The target is a Lar family restriction alleviation protein from Gammaproteobacteria, or possibly one domain of it.

Target sequence: MDKLKPCPFCGSEAAEPLFIGNDHTKKRTVTIKCKAPGCTKGVTVGALRFSHEWCHEEAAKKWNTRAADTALAAAEARIAELGQALRDAFNEGWNSAVGCDYLSLDEEMRDKEFQWSQSDAAALLKEKE

Starting minibinder sequence: VRRKRLKKGSKKATKAQLERRRRRTQLARKIFKKKVKEKVSRLAKDINKDEGLSRAVKERILEFIRKIAKIVA

Predicted starting complex, target first:
């Protein structure tokens, strides 16, 4: 099981996990919360027919997940969408202006991909990764 | 729209066809840049106004939008 990171709110250690299974009917739960007396950060995982070990592992994952990492993932997803929109705009411009001067569809598509690959937009997307 | 299919047996585009390809690919690039340029300032404004995004997320996205603006300037 992964080591618990410091509390994302105050930086204190996590308290010992709390295991509950026989107090709430049929569901095992694990709670991980901040050790600091004034802090409200906590994570609880409970699941029917799953072990405390499973619940503990899931709670640790949620506790170690940071809002900044999630925010960065959201930014990268939005940037990928913008990159796709650049590609779509290129396709729209191509479809509007280019068509009948190629020997075949295959030849046209090869030239289209070559023109994209030489563009500043493709270089930008490749620089990004 | 006039669709002209080249003869299947032809192995080369003519000089005129190659010149038309050049002009049309230049036009395609102009259309691309125009479409993106028209959207760039609105995209930046919309990102700045989005209260669902943290400052860190906004700055990461705005950095990318600024690079796009440079490409189509």
């Amino acid at each position: 099981m992964d080591k618990l990171k410091p509390c994302p709110f105050c930086g204190s250690e996590a308290a010992e996990p709390l295991f509950i299974g026989n107090d709430h009917t049929k569901k095992r739960t694990v709670t991980i919360k901040c050790k600091a007396p004034g802090c409200t950060k906590g994570v609880t995982v409970g699941a029917l027919r799953f072990s405390h070990e499973w619940c503990h592992e899931e709670a640790a994952k949620k506790w170690n997940t940071r809002a900044a990492d999630t925010a960065l993932a959201a930014a990268e997803a939005r940037i990928a969408e913008l990159g796709q929109a650049l590609r779509d705009a290129f396709n729209e411009g191509w479809n509007s202006a280019v068509g009948c001067d190629y020997l075949s569809l295959d030849e046209e598509m090869r030239d289209k991909e070559f023109q994209w690959s030489q563009s500043d937009a493709a270089a930008l997307l490749k620089e990004k990764e | 729209v006039r669709r002209k299919r080249l003869k299947k047996g032809s192995k080369k585009a003519t000089k005129a066809q190659l010149e038309r390809r050049r002009r049309r690919t230049q036009l395609a690039r102009k259309i691309f840049k125009k479409k993106v340029k028209e959207k760039v300032s609105r995209l930046a404004k919309d990102i700045n106004k989005d209260e669902g995004l943290s400052r860190a997320v906004k700055e990461r996205i705005l950095e990318f939008i600024r690079k796009i603006a440079k490409i189509v300037a």

Every structure here is computed, and every gain, loss or unchanged outcome is a prediction, not a measurement.

## Variant 1: L27A and I61F

What happens with L27A in the binder's first helix and I61F in its second?

Result: The modelled interface deteriorates sharply. Binder Leu27 rests against target Ala97, which the shorter alanine hardly reaches. Phe61 keeps the isoleucine's contact with target Arg78 but trades Ala75 for Ile79 and Leu82, while binder Ile65 loses its hold on that same leucine. The ring may be crowding its neighbour, though either edit could be responsible. The starting design remains the baseline.

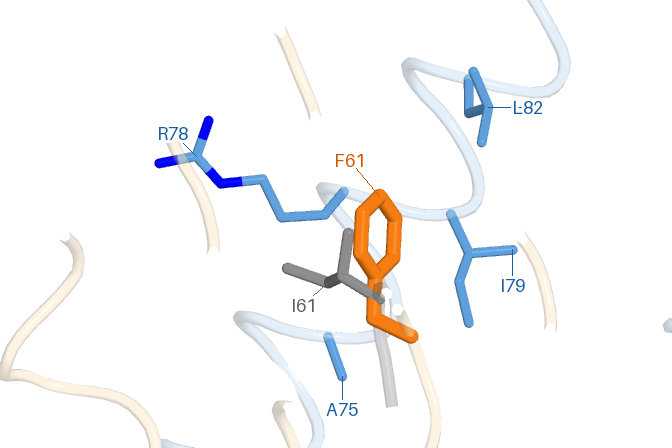
I61F beside target Ala75, Arg78, Ile79 and Leu82, with the old side chain in gray, the new one in orange and target residues in blue. Dashes in these pictures mark polar contacts in a single prediction; a bond that most other predictions lack is treated as absent in the text.

## Variant 2: R3V and A28P

How does the binder take R3V in its N-terminal loop and A28P in the first helix?

Result: The modelled interface deteriorates severely, and no reliable binding pose emerges. In the baseline, binder Arg3 has no lasting partner, while Ala28 grazes target Gly93, Trp94, Ala97 and Val98. Proline lacks the backbone hydrogen that a helix needs, so distortion next to the target is the likelier explanation. Neither edit is kept.

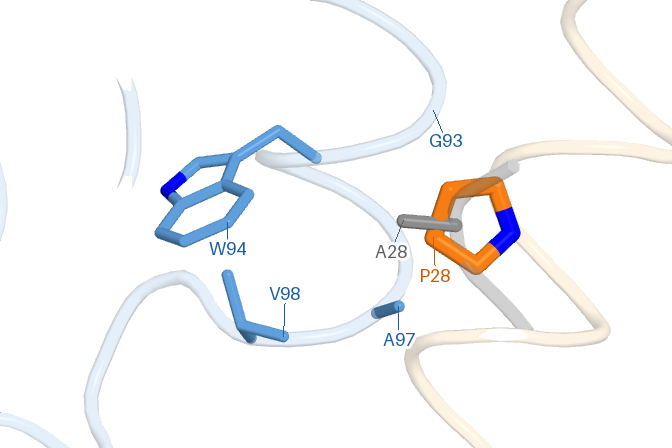
A28P with target Gly93, Trp94, Ala97 and Val98.

## Variant 3: R21I and R60N

What comes of replacing an arginine in each helix, through R21I and R60N?

Result: The modelled interface deteriorates. Binder Arg21 hydrogen-bonds to the backbone of target Asp101, forms a salt bridge with Glu107, and lies against Asp101 and Tyr102. Isoleucine preserves only the packing. Binder Asn60 still touches target Ala75 but gives up Ile79 and the salt bridge to Glu76, and binder Lys67 loses its bridge to target Glu127. These combined losses plausibly explain the decline, and the baseline stands.

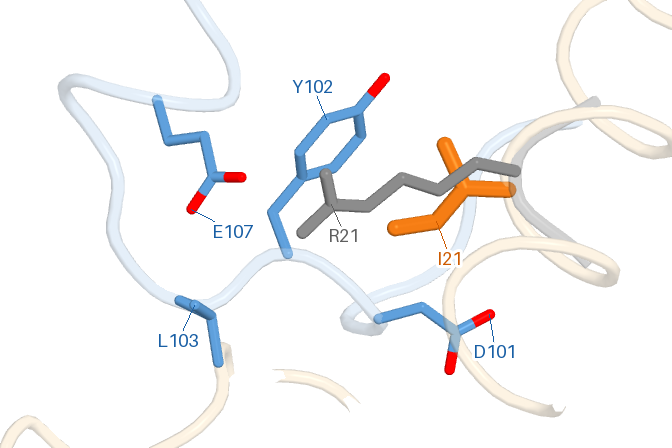
R21I with target Asp101, Tyr102, Leu103 and Glu107.

## Variant 4: R24Y and F64L

How do R24Y in the first helix and F64L in the second fare together?

Result: This pair makes the modelled interface deteriorate. Binder Tyr24 retains the arginine's packing on target Ala97 and Val98 and adds Gly99, but it cannot form the salt bridge to Asp101. Binder Leu64 covers less of the target than phenylalanine, keeping Leu82, Leu124 and Lys128 but releasing Ile79 and Leu125. Contacts also shift elsewhere, including a lost bridge from binder Arg60 to target Glu76. The cost cannot be assigned to one edit, and both are dropped.

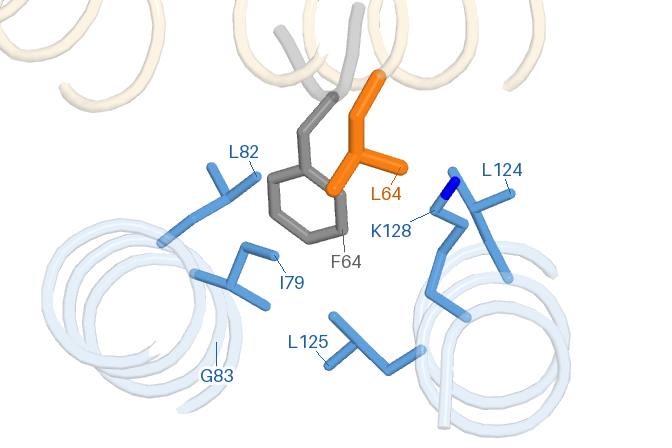
F64L with target Ile79, Leu82, Gly83, Leu124, Leu125 and Lys128.

## Variant 5: R2L and K12E

Does it matter if R2L and K12E take positive charge out of the N-terminal loop?

Result: The modelled interface is essentially unchanged. Binder Arg2 only brushes target Cys100, as Lys12 does target Leu103, and neither replacement finds a steady partner. Such glancing contacts seem to contribute little. The baseline stays.

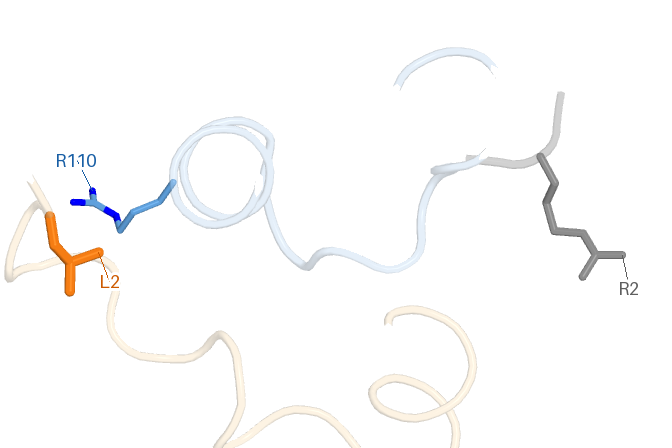
R2L near target Arg110, with the old binder overlaid on the new pose.

## Variant 6: K4R and R60W

What follows from K4R in the N-terminal loop and R60W in the second helix?

Result: The modelled interface holds level. Binder position 4 makes no stable contact with either side chain. Trp60 forfeits the salt bridge to target Glu76 but spreads across Leu72, Ala75, Glu76 and Ile79, and it removes a positive charge near target Lys128. Broader packing and less repulsion may offset the missing bridge. Neither edit is adopted.

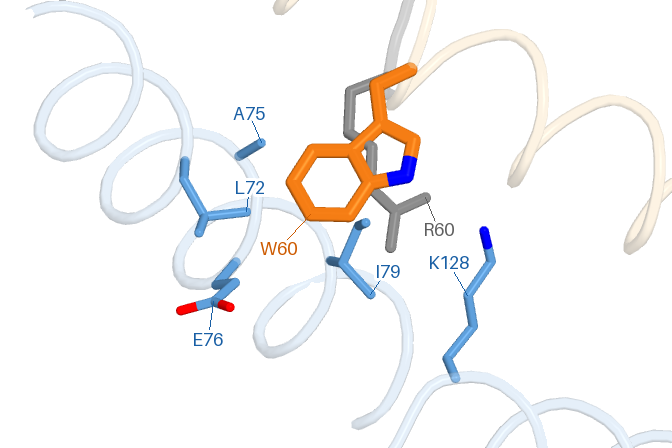
R60W with target Leu72, Ala75, Glu76, Ile79 and Lys128.

## Variant 7: R2P and I71W

What do R2P and I71W, at opposite ends of the binder, do?

Result: There is no appreciable change in the modelled interface. Binder Pro2 stays clear of the target. Trp71 keeps the isoleucine's packing on target Asp120 and Leu124, adds Ala121, and hydrogen-bonds to Asp120. Meanwhile, binder Ile68 loses target Leu86, and other contacts rearrange. The large ring fits, but its gains may be cancelled nearby, so the baseline is retained.

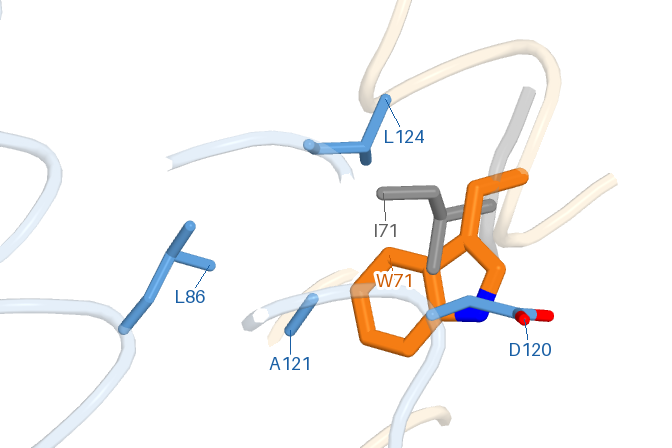
I71W with target Leu86, Asp120, Ala121 and Leu124.

## Variant 8: R21Y and T25D

What is the effect of R21Y and T25D, one turn apart in the first helix?

Result: Here the modelled interface deteriorates. Binder Tyr21 keeps none of the arginine's contacts with target Asp101, Tyr102 and Glu107, and Asp25 loses the threonine's contact with target Trp94. Removing a positive charge and adding a negative one probably suits this acidic region poorly. New packing farther along the helix does not compensate, and the edits are discarded.

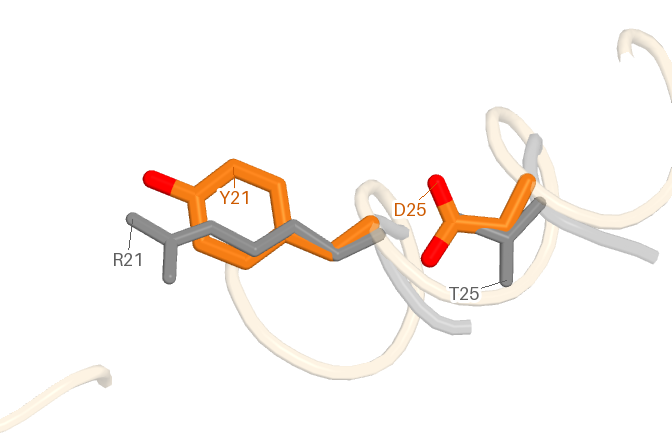
R21Y and T25D, with the old binder overlaid on the new pose and no target residue near enough to draw.

## Variant 9: L6R and K67H

How does the design respond to L6R in the N-terminal loop and K67H in the second helix?

Result: The modelled interface stays about the same. Binder Arg6 drops the leucine's contact with target Leu103. His67 still leans on target Leu124 but lacks the lysine's salt bridge to Glu127. Both lost interactions appear dispensable, and the baseline carries on.

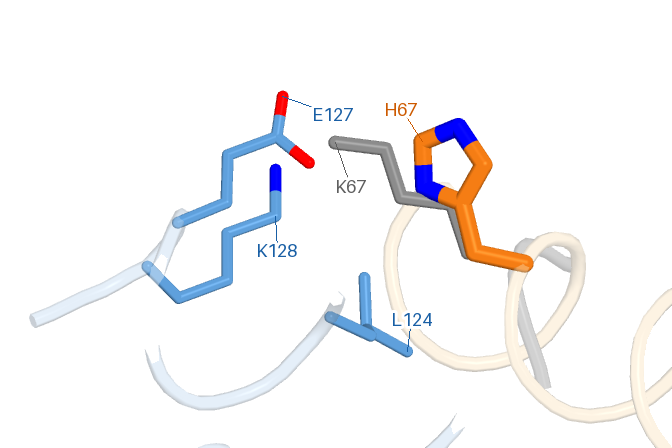
K67H with target Leu124, Glu127 and Lys128.

## Variant 10: I47V and F64M

What about I47V in the first helix together with F64M in the second?

Result: Little changes in the modelled interface. Binder position 47 skims target Arg78 either way. Met64 lets go of target Leu125 and Lys128 but still covers Ile79, Leu82 and Leu124, suggesting that a long, flexible hydrophobic chain can stand in for the ring. Unlike Leu64, it reaches target Ile79, although different partner edits cloud that comparison. The baseline is unchanged.

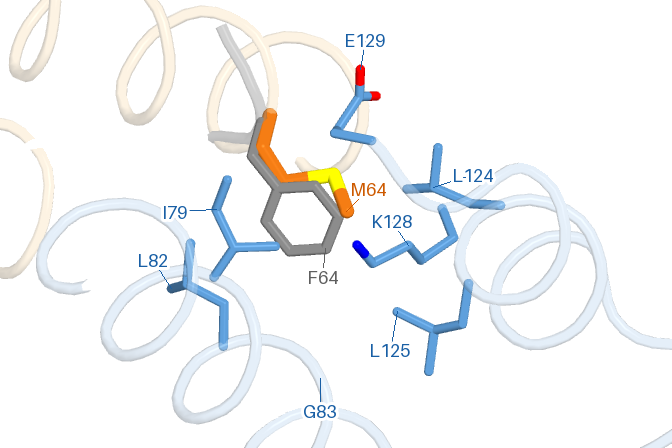
F64M with target Ile79, Leu82, Gly83, Leu124, Leu125, Lys128 and Glu129.

## Variant 11: V1N and V57A

Where do V1N at the N-terminus and V57A in the second helix lead?

Result: The modelled interface improves. Binder position 1 has no steady contact before or after. Ala57 keeps the valine's contact with target Ala71 and releases Ala75, and binder Arg60 no longer sits close to the like charge of target Lys128. A smaller side chain may let the helix settle more comfortably, but the contacts do not clearly explain the gain. Both edits enter the new baseline.

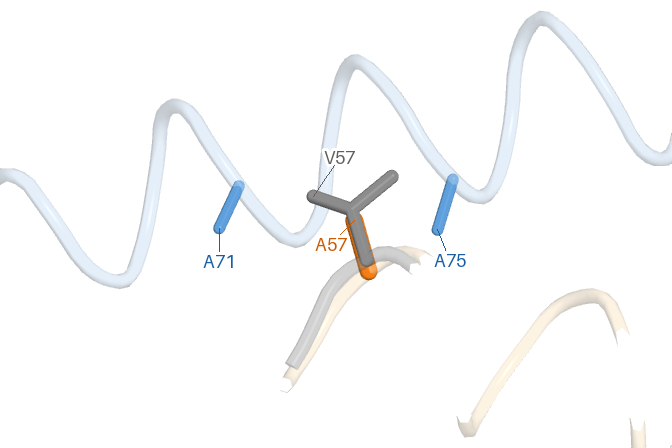
V57A with target Ala71 and Ala75.

## Variant 12: L6W and S10L

What happens when L6W and S10L add hydrophobic bulk to the N-terminal loop?

Result: The modelled interface neither improves nor deteriorates noticeably. Binder Leu6 has no stable contact in the current baseline, and tryptophan makes none either. Leu10 loses the serine's faint touch on target Leu103. Bulk alone does not appear to anchor this loop, and the edits are left behind.

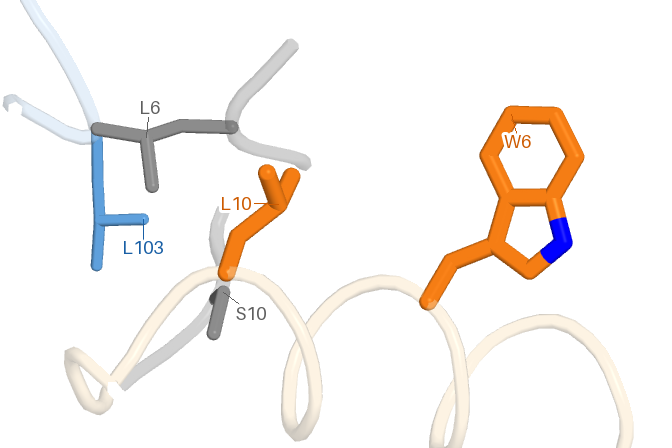
L6W and S10L near target Leu103, with the old binder overlaid on the new pose.

## Variant 13: F64S and K67I

How does the second helix handle F64S and K67I?

Result: A large deterioration of the modelled interface follows. Binder Phe64 packs against target Ile79, Leu82, Leu124 and Lys128, whereas serine scarcely reaches Ile79. Ile67 only grazes target Leu124, where lysine made firm contact. Salt bridges from binder Asp50 to target Arg78 and from binder Arg60 to target Glu76 also vanish. Leaving a hydrophobic patch to a small polar residue is probably the main cost, although F64S is not tested alone. The baseline holds.

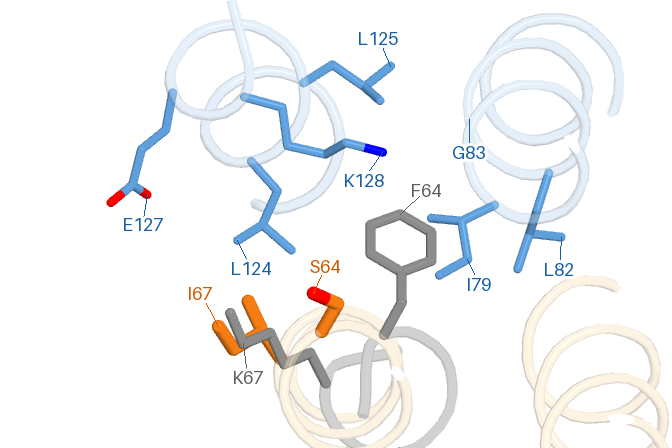
F64S and K67I with target Ile79, Leu82, Gly83, Leu124, Leu125, Glu127 and Lys128.

## Variant 14: S10I and R60Y

What do S10I in the N-terminal loop and R60Y in the second helix bring?

Result: The modelled interface comes out much as before. Binder Ile10 makes no lasting contact. Tyr60 preserves the packing on target Ala75 and Ile79 and exchanges the Glu76 salt bridge for a hydrogen bond to Lys128. As with tryptophan, an aromatic ring seems a fair substitute here. The baseline stays in place.

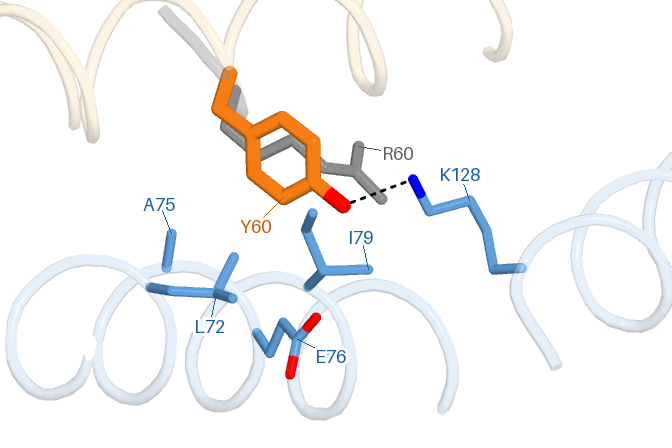
R60Y with target Leu72, Ala75, Glu76, Ile79 and Lys128.

## Variant 15: F32N and L53K

What comes of F32N in the first helix and L53K in the loop between the helices?

Result: The modelled interface deteriorates drastically, leaving no trustworthy pose. Binder Phe32 normally nestles among target Leu86, Ala89, Phe90 and Ala121, a nonpolar site poorly suited to asparagine. Binder Leu53 lightly touches target Ala74 and Arg78, so lysine could also bring like charges together. Losing the phenylalanine looks the more serious change, but the two are not separated. Both are rejected.

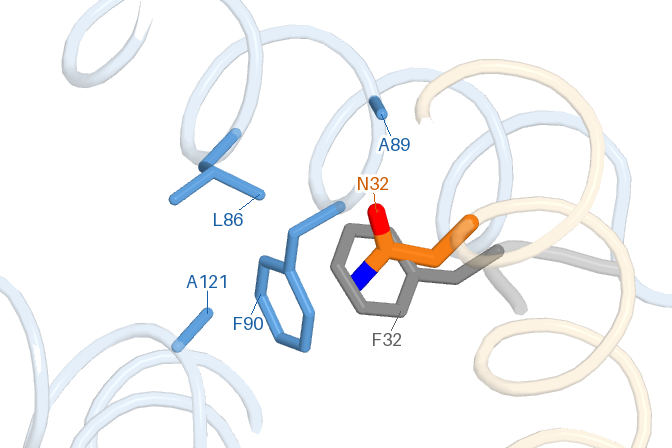
F32N with target Leu86, Ala89, Phe90 and Ala121.

## Variant 16: R60K and I71V

Do R60K and I71V, both in the second helix, make a difference?

Result: No real shift appears in the modelled interface. Binder Lys60 keeps the salt bridge to target Glu76 and the packing on Ile79, though not Ala75. Binder Val71 retains target Asp120 and Leu124 and adds Ala121. Each edit largely preserves the original chemistry, and neither is carried forward.

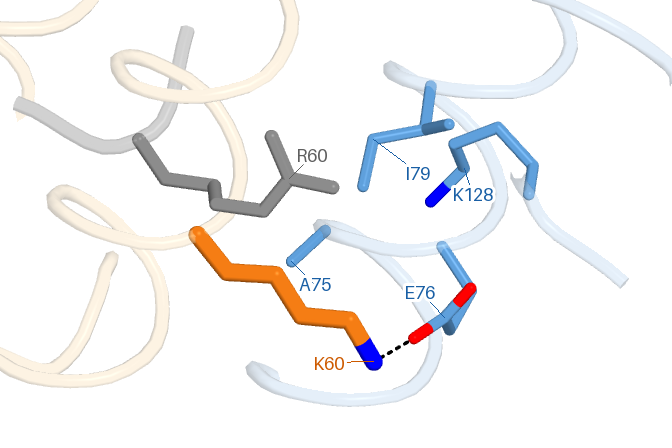
R60K with target Ala75, Glu76, Ile79 and Lys128.

## Variant 17: R21V and K35E

How does the first helix fare with R21V and K35E?

Result: The modelled interface deteriorates steeply, and the binder adopts a different pose. Binder Val21 abandons target Asp101, Tyr102 and Glu107 for Phe90, Gly93 and Trp94. Binder Lys35 pairs with target Glu92, which glutamate would repel, and Glu35 instead bridges to target Arg78 and touches Leu82. The two positive side chains probably help hold the helix in register along the target. The baseline keeps both.

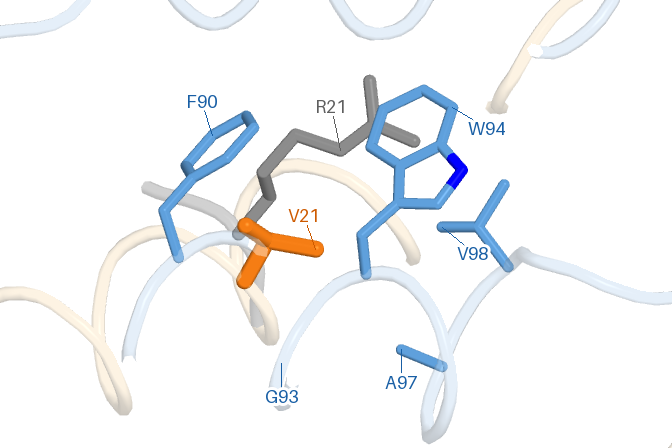
R21V with target Phe90, Gly93, Trp94, Ala97 and Val98, with the old binder overlaid on the new pose.

## Variant 18: T25I and V36A

What follows from T25I and V36A, both in the first helix?

Result: The modelled interface improves. Binder Thr25 touches target Gln115 in the baseline, and the more hydrophobic isoleucine reaches Trp94 as well. Ala36 only brushes target Leu86 and Ala89, where valine pressed on Leu86. Nearby, binder Lys35 gains target Ala89, and binder Lys39 gains target Ala85 and Asp88. Better coverage of the tryptophan, a closer approach of the helix, or both could explain the gain. Both edits are kept.

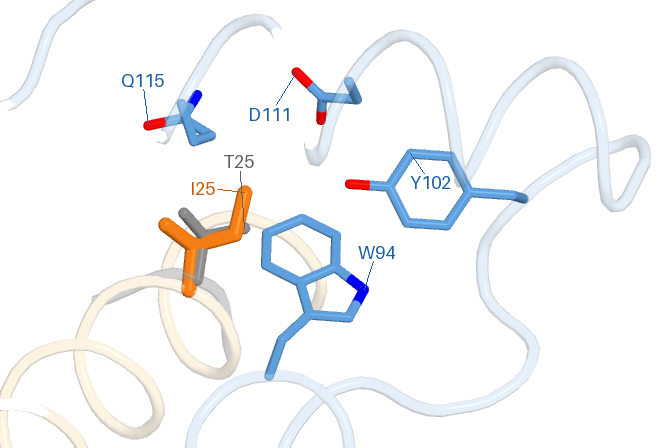
T25I with target Trp94, Tyr102, Asp111 and Gln115.

## The final design

The best design carries V1N, T25I, V36A and V57A. Its modelled interface is confidently predicted and improves greatly on the starting one.

Final sequence: NRRKRLKKGSKKATKAQLERRRRRIQLARKIFKKKAKEKVSRLAKDINKDEGLSRAAKERILEFIRKIAKIVA

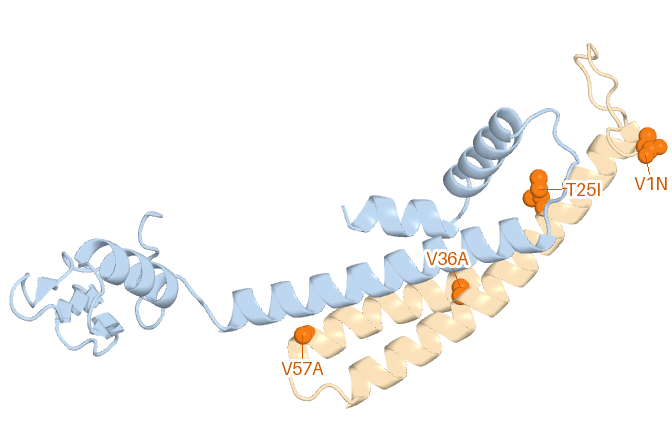
The final complex, with the target in pale blue, the binder in pale orange and the side chains that differ from the start as orange spheres.

## What this target wants

Because the edits come in pairs, the role of any single position is an inference. The predictions favor two large hydrophobic anchors on the binder: Phe32 against target Leu86, Ala89, Phe90 and Ala121, and Phe64 against target Ile79, Leu82 and Leu124. Methionine is tolerated at binder position 64, but variants with a small polar residue at either anchor fare far worse.

They also favor positive charge along the binder's first helix, with Arg21 facing target Asp101 and Glu107, Arg24 facing Asp101, and Lys35 facing Glu92. Binder position 60 is more forgiving, accepting arginine, lysine, tyrosine or tryptophan, all long enough to reach target Ile79. Binder position 71 accepts hydrophobic residues from valine to tryptophan, and the N-terminal loop seems to matter little.

The predicted gains come with isoleucine at binder position 25 and alanine at 36 and 57, so more bulk is not always helpful. The predictions argue against proline at binder position 28, acidic residues at 25 or 35, and the combination of alanine at 27 with phenylalanine at 61.